# Tuning a nanobody against an avian histidine--tRNA ligase

The surface this nanobody covers is a helix with exposed hydrophobic side chains, flanked by loops that mix charged and aromatic residues. It belongs to a cytoplasmic-like histidine--tRNA ligase from Neognathae, and the sequence here may be a single domain of that protein.

Target: MSCVFPRGRSLPPARLSPQAAGEKVRATETEVLVATPQKHLLTARLKLISELWDAGIKAEMLYKKDPKLLKQLQYCEDTGIPLAAIVGEQELTDGVVKLRDVATREEVDIPREKLVAEIRRRLAP

Starting nanobody: EVQLVESGGGLVQPGGSLTLSCAASGSTSNIEVMAWYRQAPGKKRELVAGIDWDGETAYADSVKGRFTISRDNAKNSVYLQMNSLRAEDTAVYYCAVREQYSGGYGHWGQGTLVTVSS

Structure prediction before any mutation:
């Protein structure tokens, strides 16, 4: 039985491309990493990532043995993922997601209901 | 590529029980999270339960205390024990897995129908 996200459509182009002259091809087409600073927030990760997938946004999460937030951000840098959607206990209480631009390291709190639109705006050419 | 085989759906009376199973095969070298979602007619797909490879669990509030998720890492399988079923649990239940190298896509099963009716 095939296990493919139901939408199947192409997502917006990845922000990062490899350079010529021996540069490697980007390892992933993922556009957003869903990150939580605490391990116990599995519910929040699963709810957020499925909303992004339903909206046609290519999203991943890391979950290997309590990865620290810095390791999650390093993964984004290493693989070329342009955005991180960070949600901790405070963000859940406040109804926001902290959206981080990986290249500039700027972070902005985005209301949960506006997150998909903001991600699409940042990924647009 | 990951392939999911779901089973266990069916018709059950209110208050009854069912166990859903999902086995992942194919390119399963490191499935980290397995989860169940469900979709009732006219509604968006919603999280039911999830479990990571360490055994940390997540449950939707509507199913806490009634449903139990578990996994067998050797078989790349996840199970959902559903007890005290209610009419509002009627939905198509989807198994989903997330692996390290999915290219930003989740992997869904085709779904299994659970109908709870008197």
């Amino acid at each position: 039985m095939s296990c493919v996200f139901p939408r199947g459509r192409s997502l917006p182009p990845a922000r990062l491309s490899p350079q010529a002259a021996g540069e490697k091809v980007r390892a992933t087409e993922t556009e957003v990493l869903v990150a939580t600073p605490q391990k116990h927030l599995l519910t929040a990760r699963l709810k957020l990532i499925s909303e992004l997938w339903d909206a046609g946004i290519k999203a991943e999460m890391l979950y290997k043995k309590d990865p620290k937030l810095l390791k999650q951000l390093q993964y984004c840098e290493d693989t070329g993922i342009p955005l991180a959607a960070i949600v901790g206990e405070q963000e859940l209480t406040d109804g926001v997601v902290k959206l981080r631009d990986v290249a500039t390291r700027e972070e902005v709190d985005i209301p949960r209901e506006k997150l998909v639109a903001e991600i699409r705006r940042r990924l647009a050419p | 590529e990951v392939q999911l085989v779901e089973s266990g759906g069916g018709l059950v009376q209110p208050g009854g029980s069912l166990t859903l199973s999902c086995a992942a095969s194919g390119s399963t070298s490191n499935i980290e999270v397995m989860a169940w979602y469900r979709q009732a007619p006219g509604k968006k797909r919603e999280l039911v339960a999830g479990i990571d490879w360490d055994g940390e669990t997540a449950y939707a509030d509507s199913v806490k205390g009634r449903f139990t998720i578990s996994r067998d890492n050797a078989k790349n399988s996840v199970y959902l024990q559903m007890n005290s079923l209610r009419a509002e649990d009627t939905a198509v239940y989807y198994c989903a897995v997330r692996e390290q190298y999915s290219g930003g896509y989740g992997h869904w099963g085709q779904g299994t129908l659970v109908t709870v009716s008197s």

All structures and binding effects here are computed estimates, untested by experiment. Residues are numbered sequentially along each chain, not by an antibody scheme.

At the outset, the binder's framework residues Tyr37 and Leu47 lie against the helix, CDR2 sits near target Leu42, and CDR3 meets the loop around target Ala59. Each mutant is compared with the baseline, the best design so far.

## CDR3 and the far end of CDR2

G106Y replaces a CDR3 glycine that only grazes target Cys3 and Trp53. The edit sharply weakens predicted affinity, and the mutant has no reliable bound structure. A likely reason is that the loop needs glycine's small size or backbone freedom here, so Gly106 stays.

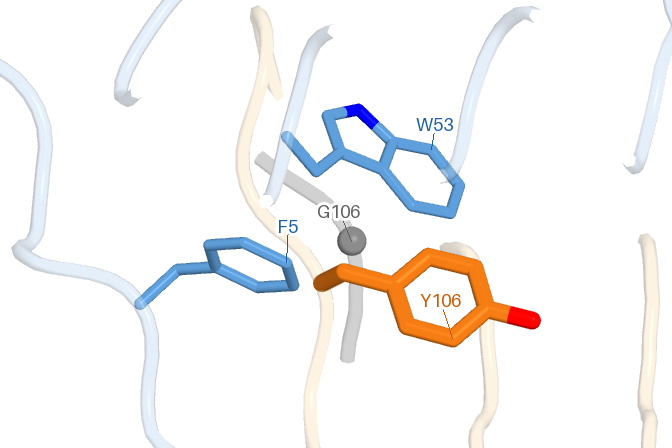
G106Y near target Phe5 and Trp53, with the old side chain gray, the new one orange and target residues blue. Each close-up shows one of several predicted models, with close polar atoms joined by dashes; some don't hold up in repeat predictions, and the text doesn't count them.

Y59N changes a CDR2 tyrosine in faint contact with target Thr43. It seems to leave modeled affinity intact. Asparagine is just as peripheral, which may explain the tolerance. Elsewhere, binder Trp53 gains contact with target Tyr63, while binder Gly104 loses its backbone hydrogen bond to target Thr30. The edit is not kept.

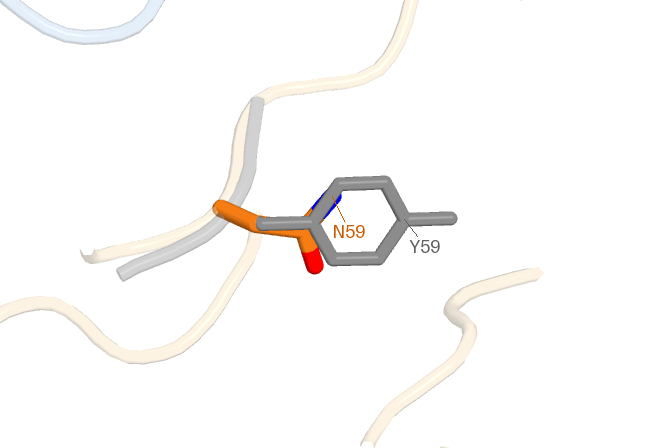
Y59N, with no target residue near enough to be drawn.

Y105R alters a CDR3 tyrosine that rests against target Lys58. Per the model, it probably boosts affinity. The arginine forms a salt bridge with target Glu29, and binder Asp52 now meets target Tyr63. The new charge pair apparently outweighs the repulsion from nearby target Lys58. This mutant becomes the baseline.

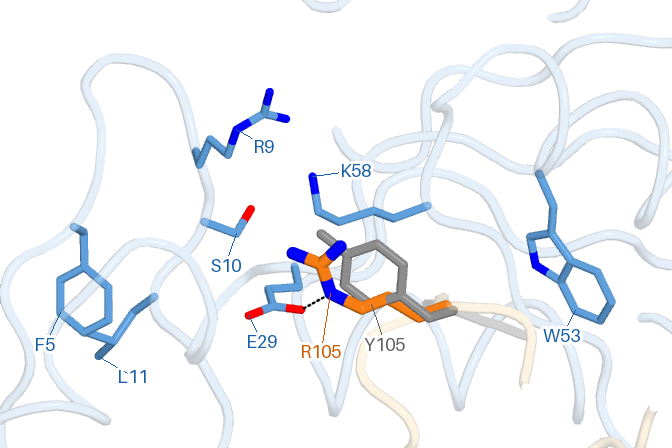
Y105R among target residues including Glu29, Trp53 and Lys58.

Q100V swaps a CDR3 glutamine that brushes target Tyr75. Next to the baseline, this mutant is predicted to bind worse. The binder shifts, valine only skims target Glu60, Tyr63 and Tyr75, and binder Asp52 loses its contact with target Tyr63. A short, branched side chain may support this loop less well. Gln100 stays.

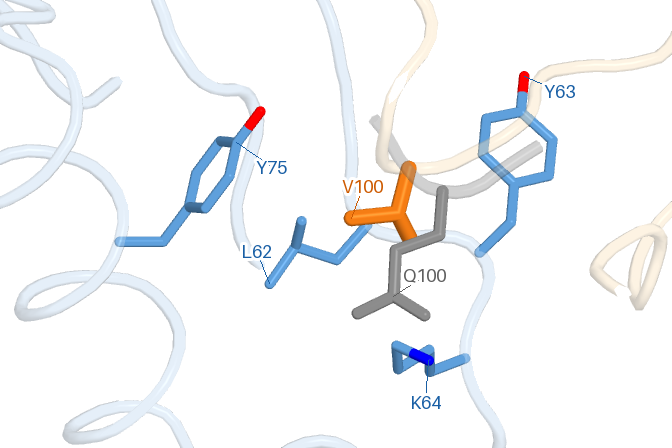
Q100V near target Leu62, Tyr63, Lys64 and Tyr75, with the old binder laid onto the new pose.

## Facing the target's loops

D52A trims the CDR2 aspartate lying against target Tyr63. Per the model, binding moves far upward. Alanine keeps that contact, and its neighbors close around the same tyrosine: binder Val33 and Asp54 press against it, and binder Glu56 hydrogen-bonds to it. Val33 lets go of target Met61. Burying a carboxylate is costly, so a small nonpolar group plausibly lets the ring settle in. D52A joins Y105R in the baseline.

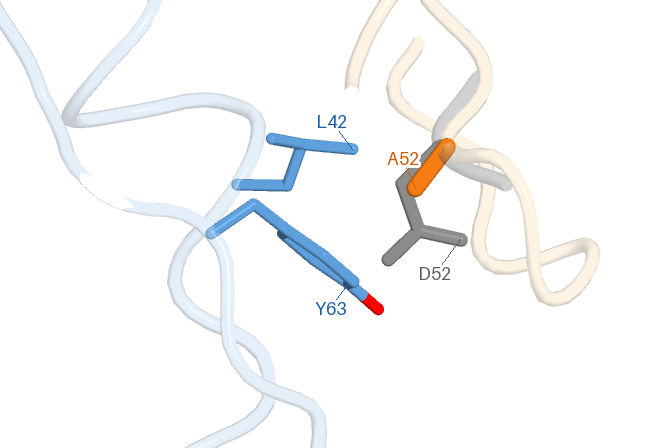
D52A beside target Leu42 and Tyr63.

W53I replaces the binder's CDR2 tryptophan, which also leans on target Tyr63. The mutant is expected to bind on par with the baseline. Isoleucine makes no lasting contact with the target, suggesting that the tryptophan's contact contributes little. The baseline is unchanged.

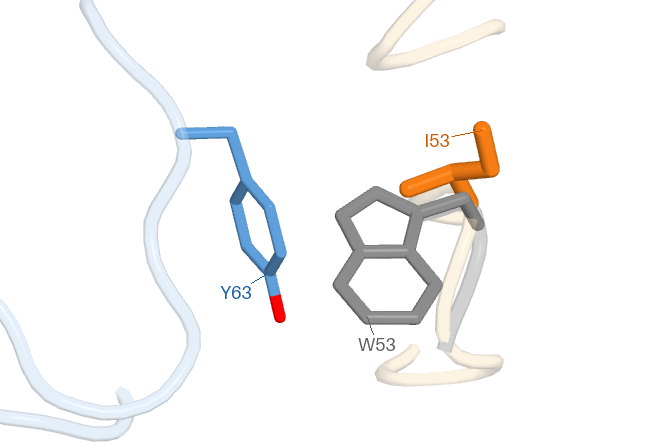
W53I beside target Tyr63.

S102E puts a charge on a CDR3 position that lightly touches target Glu60. It leaves predicted affinity about as is. The glutamate forms a salt bridge with target Lys58 but sits near the like-charged target Glu29. As the binder shifts, its Arg45 and Trp108 bond to target Asp54 and its Ala35 meets target Leu46, while its Gly104 loses backbone hydrogen bonds to target Thr30, Trp53 and Ala59. Gains and losses may cancel, and the edit is not kept.

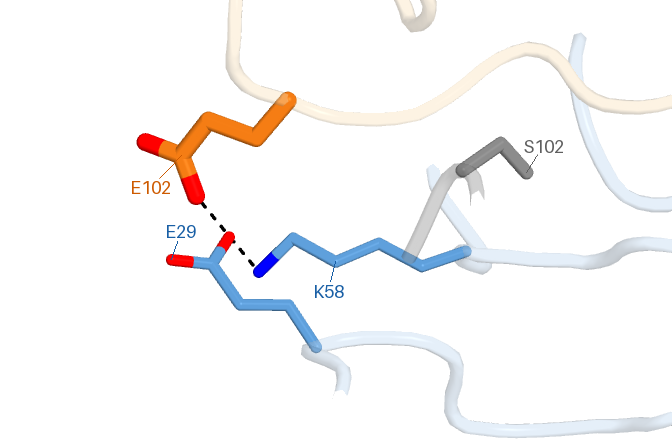
S102E near target Glu29 and Lys58, with the old binder laid onto the new pose.

## Along the target helix

A35I enlarges a CDR1 alanine that just reaches target Leu46. It seems to diminish modeled affinity. Isoleucine does pack against that leucine, and the backbone of binder Tyr59 gains a hydrogen bond to target Thr43, so the contacts do not explain the loss. Ala35 stays.

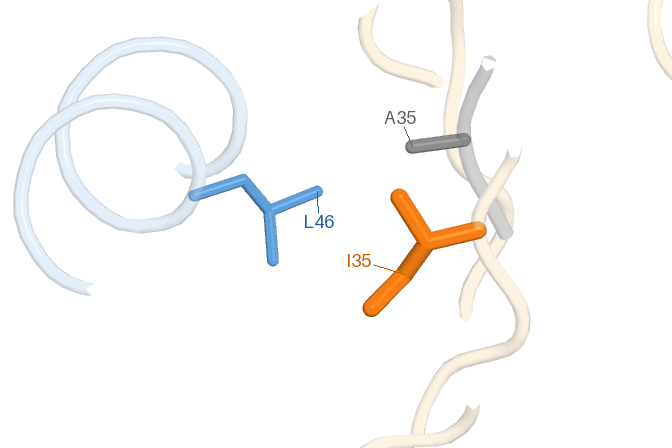
A35I beside target Leu46.

T57I changes a CDR2 threonine at the fringe of target Leu42. Per the model, it probably does not alter affinity. Isoleucine makes an equally marginal contact, so its extra hydrophobicity likely goes unused. A salt bridge appears between binder Arg45 and target Asp54, but the baseline stands.

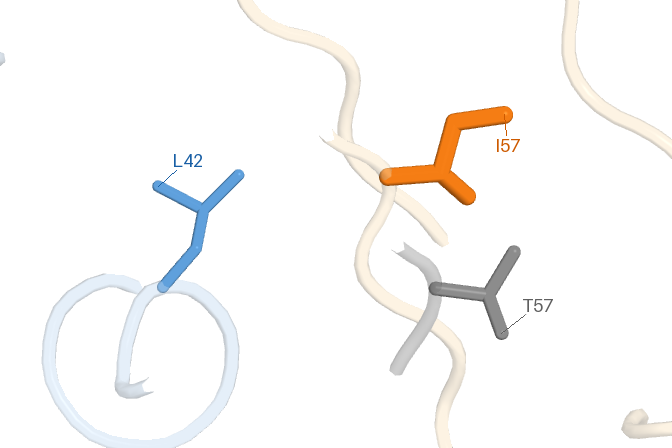
T57I beside target Leu42.

Y59H returns to the CDR2 tyrosine that grazes target Thr43. This mutant and the baseline are predicted to bind about equally well. Histidine, like asparagine, hardly engages the threonine, which suggests that this side chain matters little to binding. Tyr59 is retained.

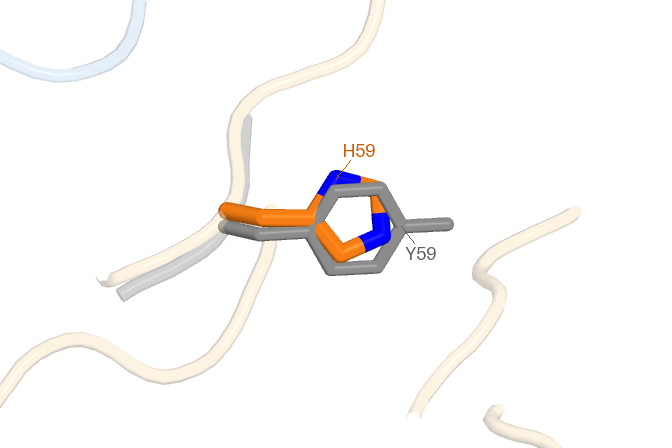
Y59H, with no target residue near enough to be drawn.

## Around the target loop from Lys58 to Lys65

Y101R replaces a CDR3 tyrosine in light contact with target Glu60, Tyr75 and Thr79. Computed binding moves neither up nor down. The arginine makes a backbone hydrogen bond to target Glu60 but no salt bridge, so its charge may add little. The edit is not carried forward.

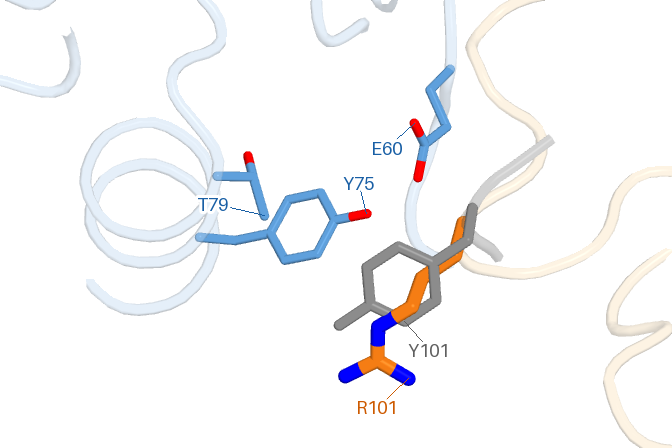
Y101R near target Glu60, Tyr75 and Thr79.

D54F alters the binder's CDR2 aspartate, which in the baseline both touches target Tyr63 and hydrogen-bonds to it. The mutant is expected to bind more weakly. Phenylalanine spreads across target Tyr63, Lys64 and Lys65, and binder Glu32 gains a salt bridge to that Lys64. These additions apparently cannot replace the hydrogen bond, or a negative charge near the lysines. The aspartate stays.

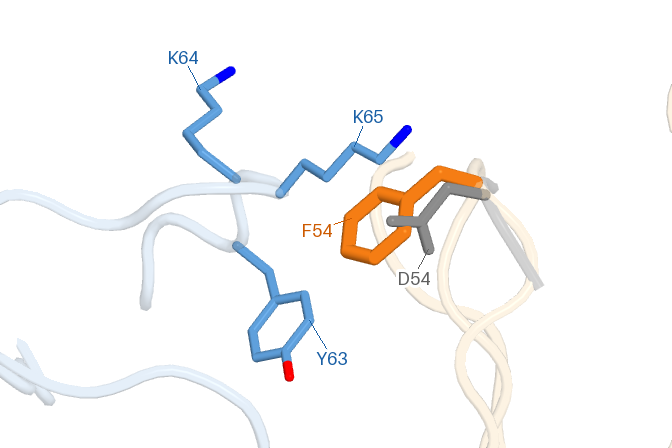
D54F near target Tyr63, Lys64 and Lys65.

D54Y exchanges the same aspartate, bonded to target Tyr63, for tyrosine. It weakens predicted affinity. The new ring lies on target Lys64 and Lys65 without holding Tyr63, while binder Glu56 gains contact with target His40. Both aromatic mutants point to a preference for the short, acidic hydrogen-bond acceptor, which the baseline keeps.

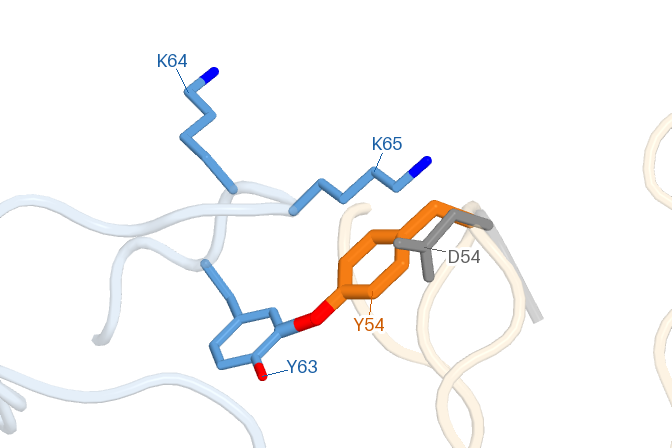
D54Y near target Tyr63, Lys64 and Lys65.

R98I changes a CDR3 arginine that began with a salt bridge to target Glu60 but now rests only on target Met61. Per the model, it probably raises affinity. Isoleucine nestles among target Leu46, Ile49, Trp53 and Met61, and target Asp54 gains a salt bridge from binder Arg45 and a hydrogen bond from binder Trp108. This hydrophobic patch likely suits a nonpolar side chain better than a charge with no partner on the target. R98I enters the baseline.

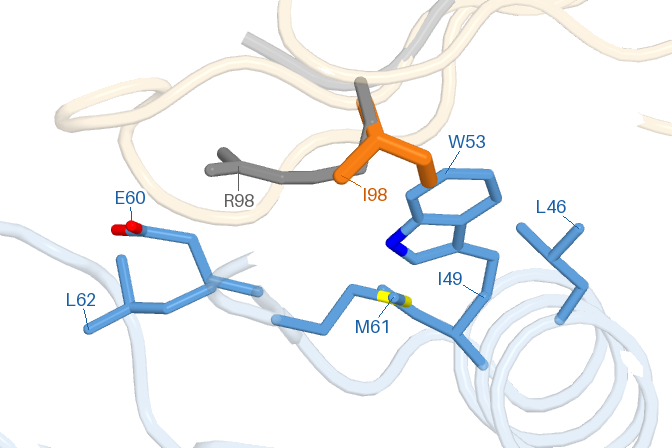
R98I among target Leu46, Ile49, Trp53, Glu60, Met61 and Leu62.

A52Q lengthens the CDR2 alanine that sits against target Tyr63. Next to the baseline, the mutant is predicted to bind worse. Glutamine still touches the ring, but binder Glu32 and Trp53 turn from it toward target Lys64, and binder Asp54 loses its hydrogen bond to the tyrosine. Since both neutral glutamine and charged aspartate trail alanine, size or polarity probably matters beyond charge alone. Ala52 stays.

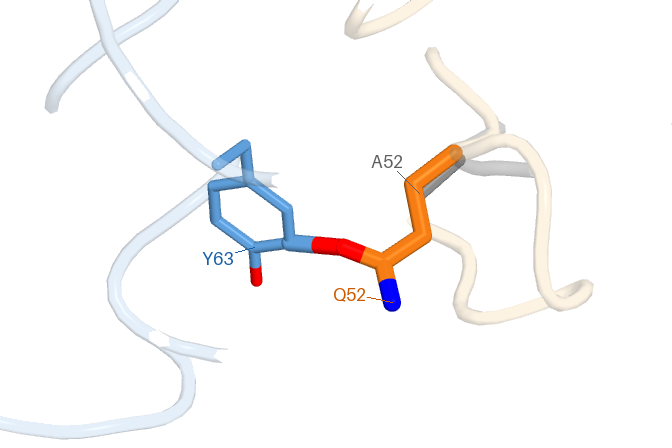
A52Q beside target Tyr63.

G103S adds a side chain to a CDR3 glycine that skims target Thr28, Glu29, Thr30, Lys58 and Glu60. Modeled affinity seems essentially unchanged. Serine keeps these light contacts except the one with Glu60. Binder Ser102 gains a backbone hydrogen bond to target Thr28, and binder Asp54 and Arg105 meet target Lys65 and Lys58, respectively. There appears to be room for serine but no net benefit, so Gly103 stays.

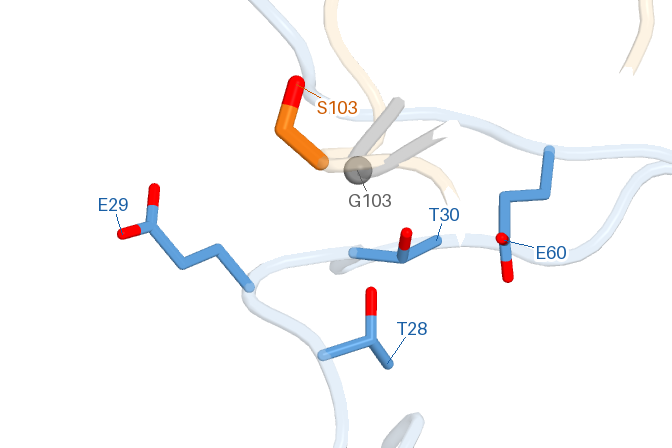
G103S near target Thr28, Glu29, Thr30 and Glu60.

## The whole interface

The best design is D52A/R98I/Y105R. It has a confidently modeled interface and is predicted to bind far better than the starting nanobody.

Final nanobody: EVQLVESGGGLVQPGGSLTLSCAASGSTSNIEVMAWYRQAPGKKRELVAGIAWDGETAYADSVKGRFTISRDNAKNSVYLQMNSLRAEDTAVYYCAVIEQYSGGRGHWGQGTLVTVSS

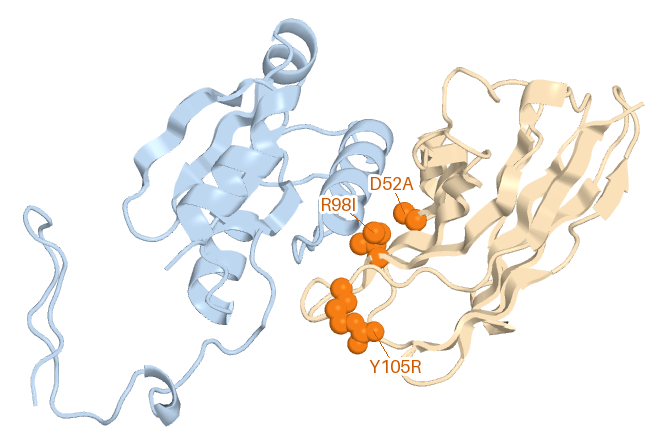
The final complex, with the target pale blue, the binder pale orange and the side chains that differ from the start as orange spheres.

The predictions favor a binder that surrounds target Tyr63, with a small nonpolar residue at binder position 52 and hydrogen-bonding acidic residues at 54 and 56. They favor an aliphatic side chain at position 98, facing target Leu46, Ile49, Trp53 and Met61. Arginine is preferred to tyrosine at 105, although its salt bridge to target Glu29 is not among the final contacts.

Unedited residues carry much of the remaining modeled interface. Binder Val33, Tyr37, Leu47 and Ala58 cover the helix, binder Arg45 and Trp108 hold target Asp54, and binder Gly104 pairs its backbone with that of target Ala59.

Binder positions 53, 57, 59 and 101 to 103 tolerate the edits tried without predicted gain. The predictions argue against larger polar residues at 52, aromatics at 54, isoleucine at 35, valine at 100 and, most strongly, tyrosine in place of Gly106.